User: The target is a pentapeptide repeat-containing protein from Cyanobacteriota: MDAKEILGLYATGQRNFRLKDLKNLVLSHATLNGADFTGANLSGCDLSYSDLTNANLNWTNLKGSNLTGAHMRGAKMPDGRIHNDRMESANYLGT

The starting nanobody, numbered sequentially, is: QVQLVESGGGLVQAGDSLRLSCAASGLTFSRYTMGWFRQAPGREREFVASIRRSGSTDYGTDSVKGRFAISRDNAKNTMYLQMNSLKPEDTAVYYCAAIPEGGGLDEDIYWGQGTQVTVSS

Computed backbone of the complex, before any changes:
């Protein structure tokens, strides 16, 4: 599945992207609020400046991904914690 | 190194119960979010349940919620999945998984080798 497919499906109302292989995709500036990526492989993705508000990222692989400027308020993070929207930088997941 | 070893799988009849165990070694168990996934033949791996350090739980689908209960015993470095009212569609290999809480983007997810659960009708 490529970035064009994901964004097209999202635009039609699809929110379920669970356990998909989505590695190395360019999804910068994407509208993905409320999307369910539970268990998806998002490694190497460019998610910079994307709207991930209330997205489910639980159990995702985000290794090597870029989250600079992403909006993640209310997102469920890979470890299951709910993110407070206090991060403006890509290096979040350590605080 | 980190090892996750599942046990408790087997062949059962529809309506039966099973309890799966996941014994962990090589990690500080109490610092990990633990989870169960499953994969039926010819299907993609599916999220079943997760339990955080706090004891907070999540379940993958409504059909699992209410029938399955995830728990952990940090003193024993063991996570459990109690599976009640089993159905043939629960037939799968069940995998234990672990992810450190509070890790950075580069943290690995650890996986067990799986235990087979077969539910005959």
């Amino acid at each position: 599945m490529d970035a064009k497919e994901i964004l097209g499906l999202y635009a039609t109302g699809q929110r379920n992207f669970r356990l998909k292989d989505l590695k190395n995709l360019v999804l910068s500036h994407a509208t993905l609020n409320g999307a369910d990526f539970t268990g998806a492989n998002l490694s190497g993705c460019d998610l910079s400046y994307s709207d991930l508000t209330n997205a489910n990222l639980n159990w995702t692989n985000l290794k090597g991904s870029n989250l600079t400027g992403a909006h993640m308020r209310g997102a469920k993070m890979p470890d299951g914690r709910i993110h407070n929207d206090r991060m403006e930088s890509a290096n979040y997941l350590g605080t | 190194q980190v090892q996750l070893v599942e046990s408790g799988g087997g062949l059962v009849q529809a309506g039966d119960s099973l309890r799966l165990s996941c014994a962990a070694s090589g990690l500080t168990f109490s610092r990990y979010t633990m989870g169960w996934f499953r994969q039926a033949p010819g299907r993609e791996r599916e999220f079943v349940a997760s339990i955080r350090r706090s004891g907070s739980t999540d379940y993958g689908t409504d059909s699992v919620k209410g029938r399955f209960a995830i728990s952990r015993d940090n003193a024993k470095n063991t996570m459990y999945l109690q599976m009640n009212s089993l159905k043939p569609e629960d037939t799968a290999v069940y995998y234990c998984a672990a992810i450190p809480e509070g890790g950075g983007l580069d943290e690995d997810i650890y996986w067990g080798q799986g235990t087979q659960v077969t539910v005959s009708s």

How does it sit?

Reply: All structures here are modeled, so every binding effect is a prediction, not a measurement. The binder surrounds target Trp59 with Thr33, Phe37, Phe47, Ser50, Ala97, Ile99 and Ile109. Its CDR3 loop also reaches target Pro78, Asp79 and several leucines, while binder Asp58 and Asp108 form salt bridges with target Lys76 and Lys63, respectively.

User: Which way does affinity move with Ser50→Asp, Gly104→Pro and Leu105→Met?

Reply: Upward, by prediction, so this becomes the parent sequence. In CDR2, Asp50 keeps serine's hydrogen bond to target Trp59. In CDR3, Pro104 settles against target Gly94. Met105 gives up target Leu93 and a backbone bond to Lys63, but adds Met72, Met77 and Pro78. Its flexible, nonpolar chain may suit that patch, though no substitution earns individual credit.

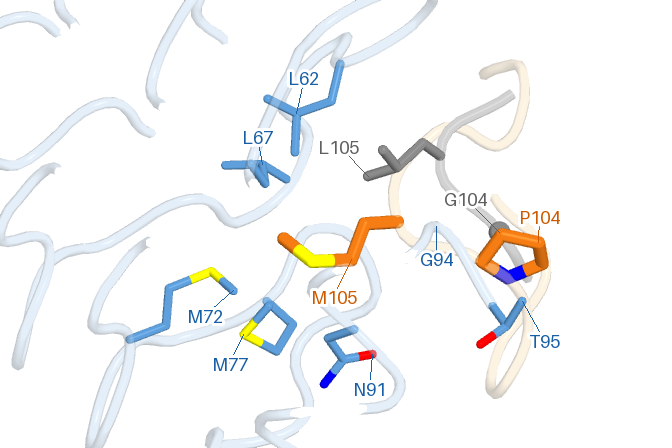
Leu105→Met and Gly104→Pro, old side chains gray and new orange, with target Leu62, Met77 and Gly94 in blue. Throughout, dashed lines are the polar contacts of just the one model drawn; the description keeps to bonds found in a majority of the models.

User: Are Ile99→Gln, Gly102→Asp and Pro104→Ala bad news for binding?

Reply: Yes, very bad in the prediction. In CDR3, Gln99 gains hydrogen bonds but loses isoleucine's packing against target Pro78 and Asp79. Asp102 drops glycine's backbone bond to Asp79, and Ala104 leaves target Gly94. The new polar contacts apparently cannot compensate.

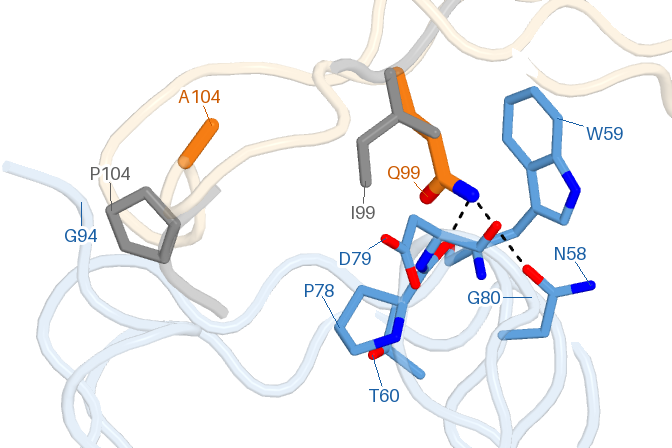
Ile99→Gln and Pro104→Ala with target Trp59, Pro78, Asp79 and Gly94.

User: Does binding survive Ile99→Lys and Met105→Phe intact?

Reply: No, it is predicted to weaken sharply. Lys99 keeps isoleucine's partners but brings a charge beside target Trp59. Phe105 shifts toward target Tyr92, abandoning Leu62, Leu67 and Met72. Either could be costly.

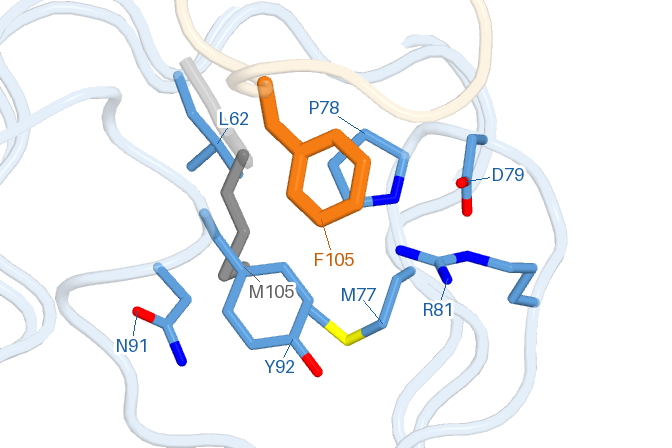
Met105→Phe with target Leu62, Met77 and Tyr92.

User: How would Asp58→Asn and Ile109→Val change engagement with the target?

Reply: They weaken modeled engagement. In CDR2, neutral Asn58 surrenders the salt bridge to target Lys76 with little in exchange. In CDR3, Val109 still meets target Trp59, but offers less nonpolar surface.

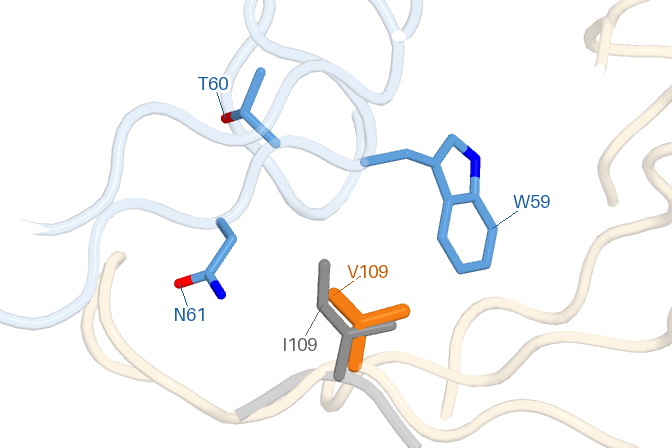
Ile109→Val beside target Trp59, Thr60 and Asn61.

User: True or false: relative to the parent sequence, Gly35→Thr, Asp58→Gly and Ile99→Val would favor binding.

Reply: False; they are predicted to disfavor it strongly, leaving no reliable placement. They add bulk where CDR1's Gly35 grazes target Trp59, remove the partner of target Lys76 and shorten binder residue 99. Their effects cannot be separated.

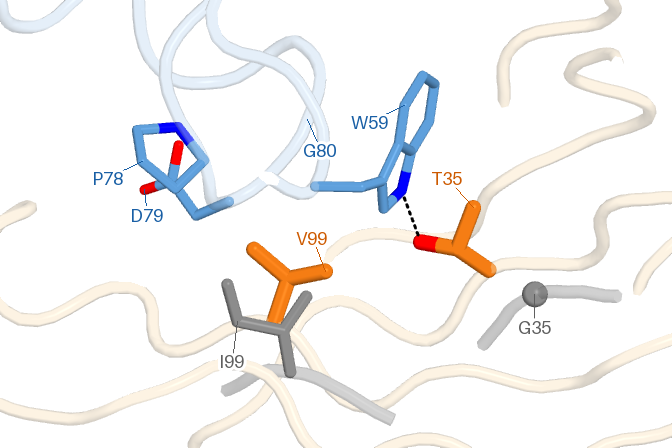
Ile99→Val and Gly35→Thr with target Trp59, Pro78 and Asp79.

User: Where does affinity go with Thr33→Ala, Asp50→Ser and Gly103→Arg?

Reply: Far downward, in the model. CDR1's Ala33 loses threonine's hydrogen bond to the target Asp79 backbone, and Ser50 touches target Trp59 without bonding to it. CDR3's Arg103 finds no lasting partner where glycine brushed the target. Which change matters most is unclear.

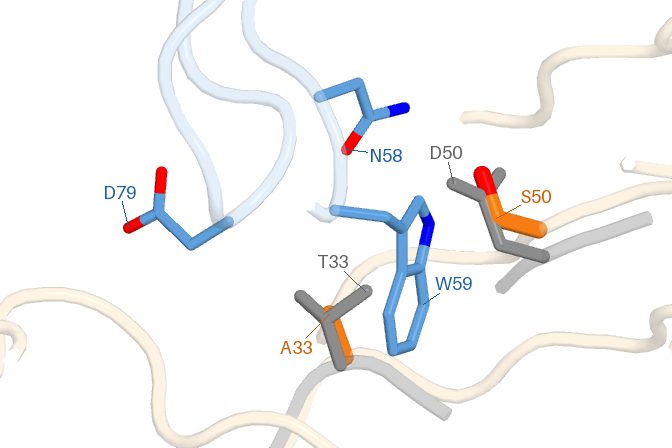
Asp50→Ser and Thr33→Ala with target Asn58, Trp59 and Asp79.

User: Do Ala97→Phe and Ile99→Pro spell trouble?

Reply: Yes, predicted binding falls steeply, with no dependable docking. Both original CDR3 residues lie against target Trp59. Phenylalanine may crowd it, while proline may distort the binder's backbone.

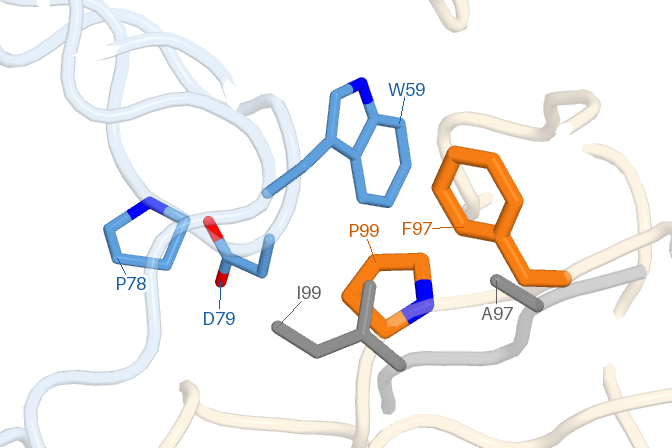
Ile99→Pro and Ala97→Phe with target Trp59, Pro78 and Asp79.

User: Does binding come through Ile99→Tyr intact?

Reply: No, this substitution alone greatly weakens predicted binding. Tyr99 still touches target Trp59 and Pro78 and bonds to the Thr60 backbone, but loses Asp79. With the glutamine and lysine variants, this suggests that isoleucine's compact, nonpolar shape matters more than extra hydrogen bonds.

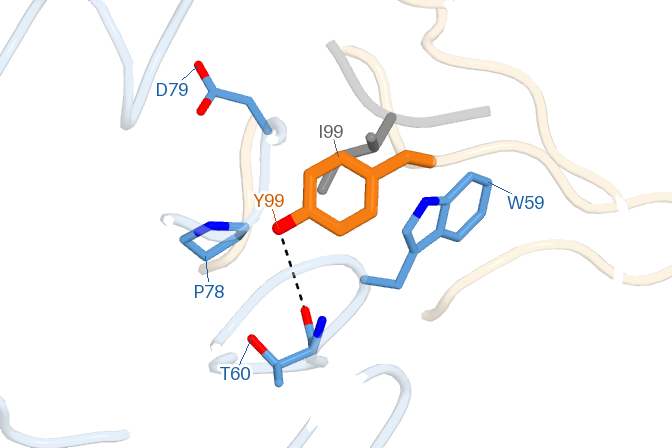
Ile99→Tyr with target Trp59, Thr60, Pro78 and Asp79.

User: What do Asp108→Glu and Ile109→Leu do to engagement?

Reply: They weaken it greatly in the prediction. CDR3's Glu108 keeps the charge yet loses the salt bridge to target Lys63, perhaps because it is too long. Leu109 still meets target Trp59, though its different branching could also contribute.

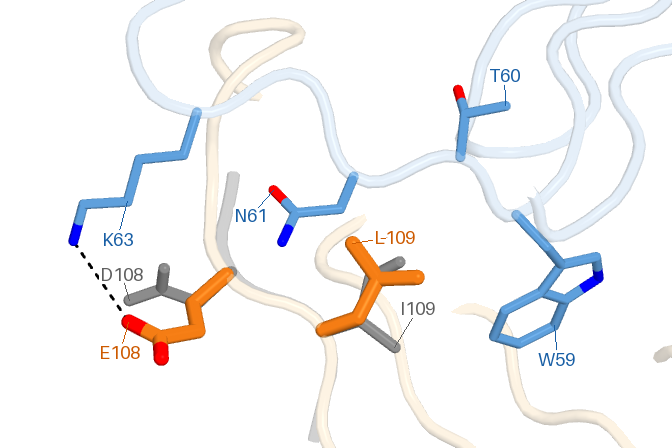
Ile109→Leu and Asp108→Glu with target Trp59 and Lys63.

User: True or false: Gly103→Arg and Pro104→Glu would favor binding.

Reply: False; they are expected to disfavor it. Arg103 only skims target Tyr92, and Glu104 loses proline's contact with target Gly94. Binder Ile99 and Met105 also shed contacts, suggesting that the loop shifts.

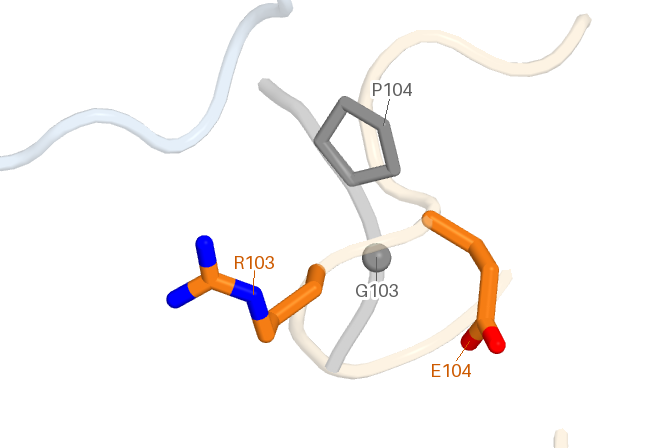
Pro104→Glu and Gly103→Arg, with the old binder laid onto the new pose and no target residue close enough to draw.

User: In which direction does Asp50→Leu move affinity?

Reply: Steeply downward, by prediction, and the binder finds no convincing position. Leucine is bulkier and cannot make aspartate's hydrogen bond to target Trp59. This spot seems to need a small, polar side chain.

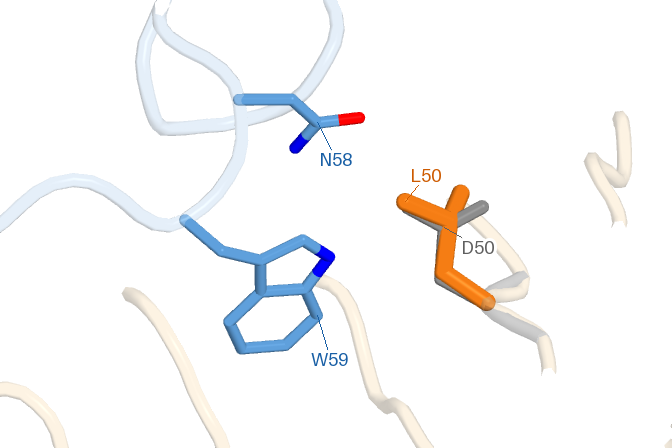
Asp50→Leu, laid onto the earlier design's pose, with target Asn58 and Trp59.

User: Is Gly35→Lys bad news?

Reply: Yes, it is predicted to be very damaging, with no trustworthy complex. Glycine's lack of a side chain probably leaves room for target Trp59, which lysine would invade.

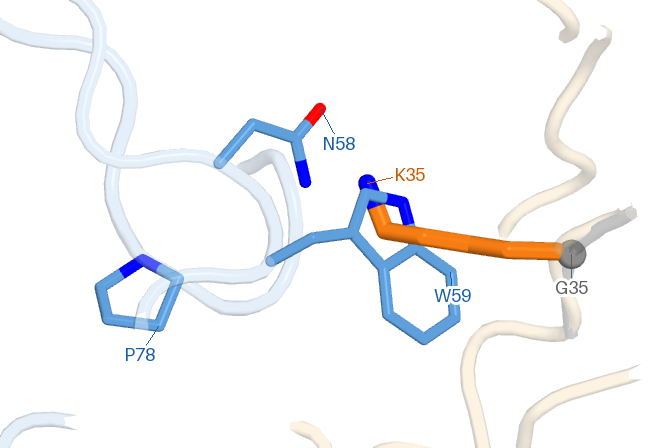
Gly35→Lys, laid onto the earlier design's pose, with target Asn58, Trp59 and Pro78.

User: Does binding survive Gly35→Asp, Ile99→Val and Gly103→Asn?

Reply: No, modeled binding drops sharply, without a reliable arrangement. Filling binder position 35 beside target Trp59 is again a suspect, now with the opposite charge. Shortening Ile99 or restricting the loop at Gly103 could also hurt.

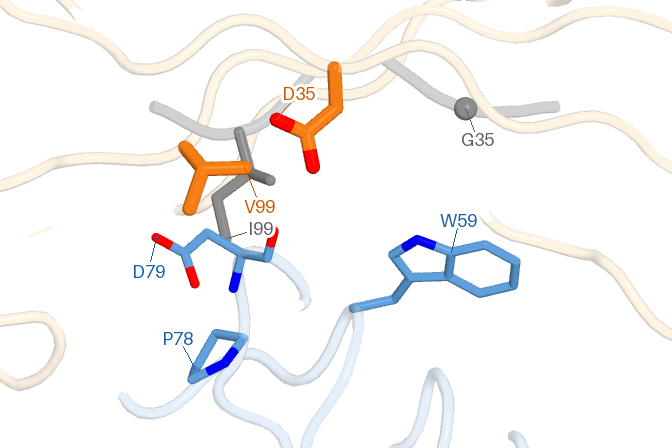
Ile99→Val and Gly35→Asp with target Trp59, Pro78 and Asp79.

User: How would Asp50→Ser and Met105→Phe alter engagement?

Reply: They weaken predicted engagement. Ser50 lacks aspartate's hydrogen bond to target Trp59. Phe105 again leans toward target Tyr92, leaving Leu62, Leu67, Met72 and Met77. A rigid ring may fit that patch less well than an aliphatic chain.

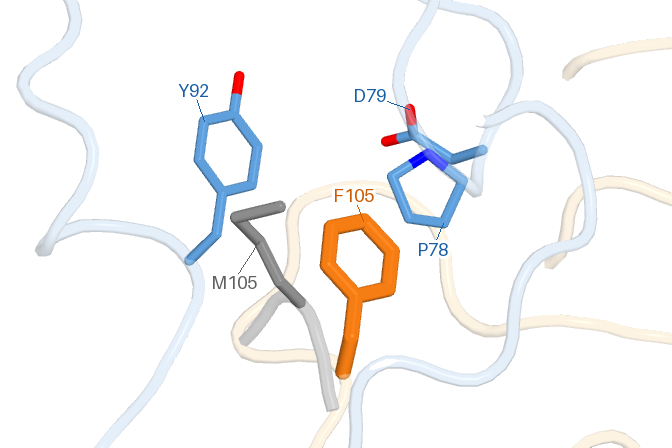
Met105→Phe, with the old binder laid onto the new pose, near target Pro78, Asp79 and Tyr92.

User: True or false: Gly35→Trp and Gly102→Gln would favor binding.

Reply: False; the prediction is far worse, with no credible placement. Binder Trp35 would probably compete for the space target Trp59 occupies, and Gln102 may disturb the turn where glycine bonds to target Asp79.

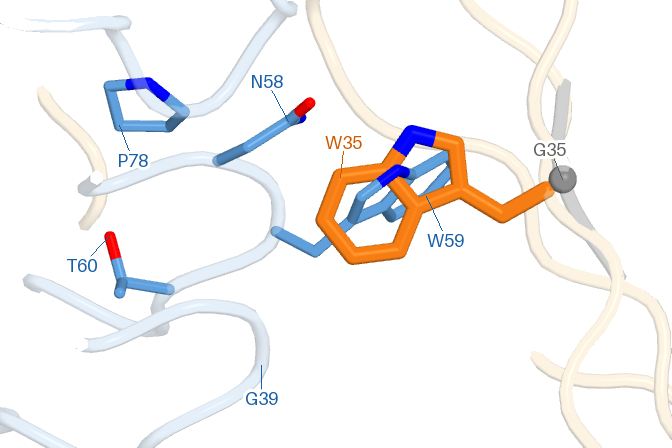
Gly35→Trp, laid onto the earlier design's pose, with target Asn58, Trp59 and Pro78.

User: Which way does Asp58→Trp send affinity?

Reply: Upward in the prediction, making this the new parent sequence. The salt bridge to target Lys76 disappears, but the broad ring lies against target Arg18, Thr38 and Asn58. Binder Arg52 also gains a hydrogen bond to the target Gly80 backbone. The new packing seems to outweigh the lost bridge, a compensation the asparagine variant lacks.

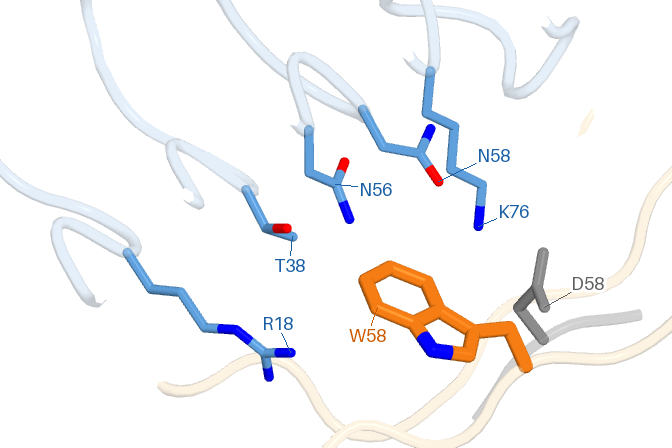
Asp58→Trp with target Arg18, Thr38, Asn58 and Lys76.

User: Is Gly102→Asp bad for binding?

Reply: Yes, severely so in the model, which cannot place the binder with confidence. Gly102 bonds through its backbone to target Asp79. A side chain could strain that turn, and a negative one may also repel Asp79.

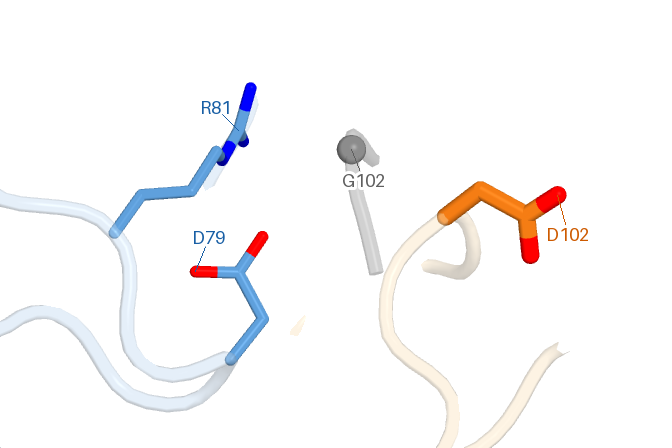
Gly102→Asp near target Asp79 and Arg81.

User: Does Gly103→Asn leave binding intact?

Reply: No, predicted binding weakens greatly. In this parent sequence, Gly103 makes a backbone hydrogen bond to target Arg81. Asn103 loses it, and binder Ile99 and Glu101 slip off target Asp79. The loop probably depends on glycine's small size and backbone freedom.

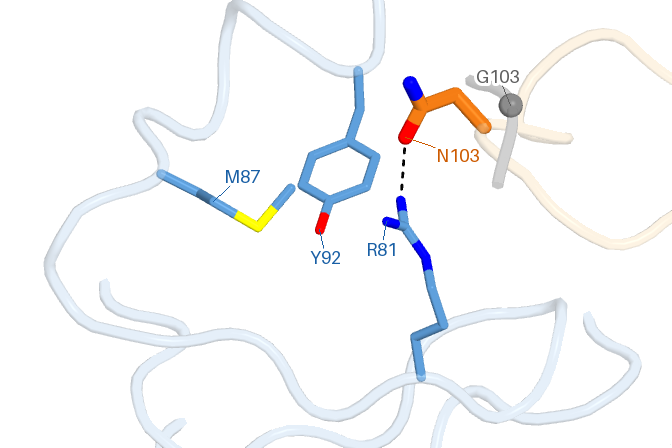
Gly103→Asn near target Arg81, Met87 and Tyr92.

User: How would Thr33→Ala and Pro100→Tyr change engagement?

Reply: They strengthen predicted engagement, and both are kept. The contacts do not explain why. Ala33 gives up threonine's packing against target Trp59 and its bond to Asp79, while CDR3's Tyr100 only brushes Asp79, as proline does. Binder Trp58 also loses target Asn58.

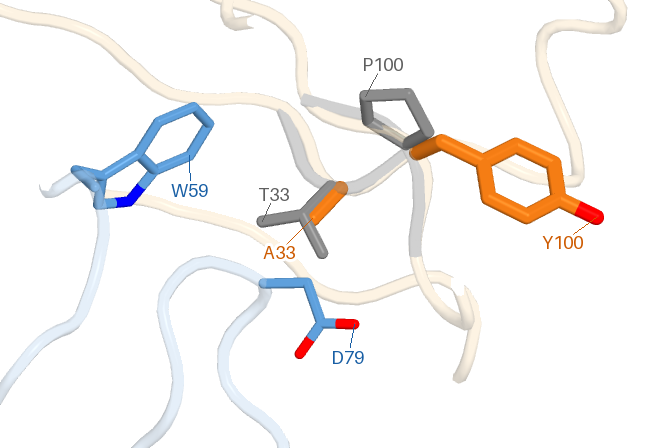
Thr33→Ala and Pro100→Tyr with target Trp59 and Asp79.

User: Which design comes out best overall?

Reply: The one from that step, predicted to bind far better than the start, with a confidently modeled interface. It carries Thr33→Ala, Ser50→Asp, Asp58→Trp, Pro100→Tyr, Gly104→Pro and Leu105→Met: QVQLVESGGGLVQAGDSLRLSCAASGLTFSRYAMGWFRQAPGREREFVADIRRSGSTWYGTDSVKGRFAISRDNAKNTMYLQMNSLKPEDTAVYYCAAIYEGGPMDEDIYWGQGTQVTVSS

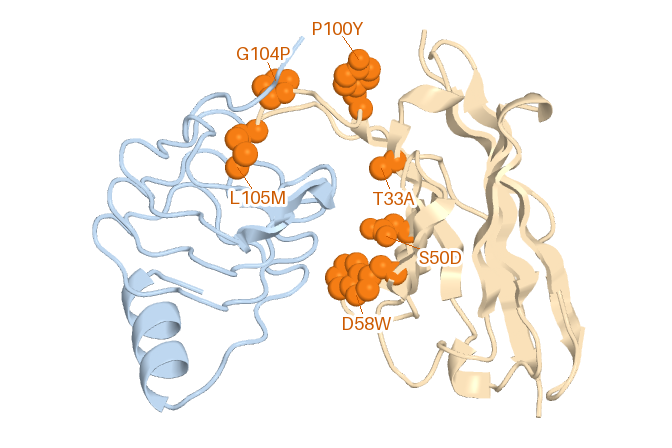
The whole final complex, target pale blue and binder pale orange, with side chains that differ from the start as orange spheres.

User: What does this target want from a binder?

Reply: The predictions favor a snug pocket for target Trp59, lined by binder Phe37, Phe47, Ala97, Ile99 and Ile109, with Gly35 leaving room and Asp50 supplying a hydrogen bond. They favor a broad aromatic ring at binder position 58, against target Arg18 and Thr38.

In CDR3, they favor Gly102 and Gly103, whose backbones bond to target Asp79 and Arg81. Designs also fare better with Pro104, flexible Met105 against target Leu62, Leu67 and Met77, and short Asp108 paired with target Lys63, though these positions change only alongside others. The benefit of Ala33 with Tyr100 remains unexplained.

The predictions argue against side chains at binder positions 35, 102 and 103, leucine at 50, long or polar replacements at 99 and, less certainly, phenylalanine at 105.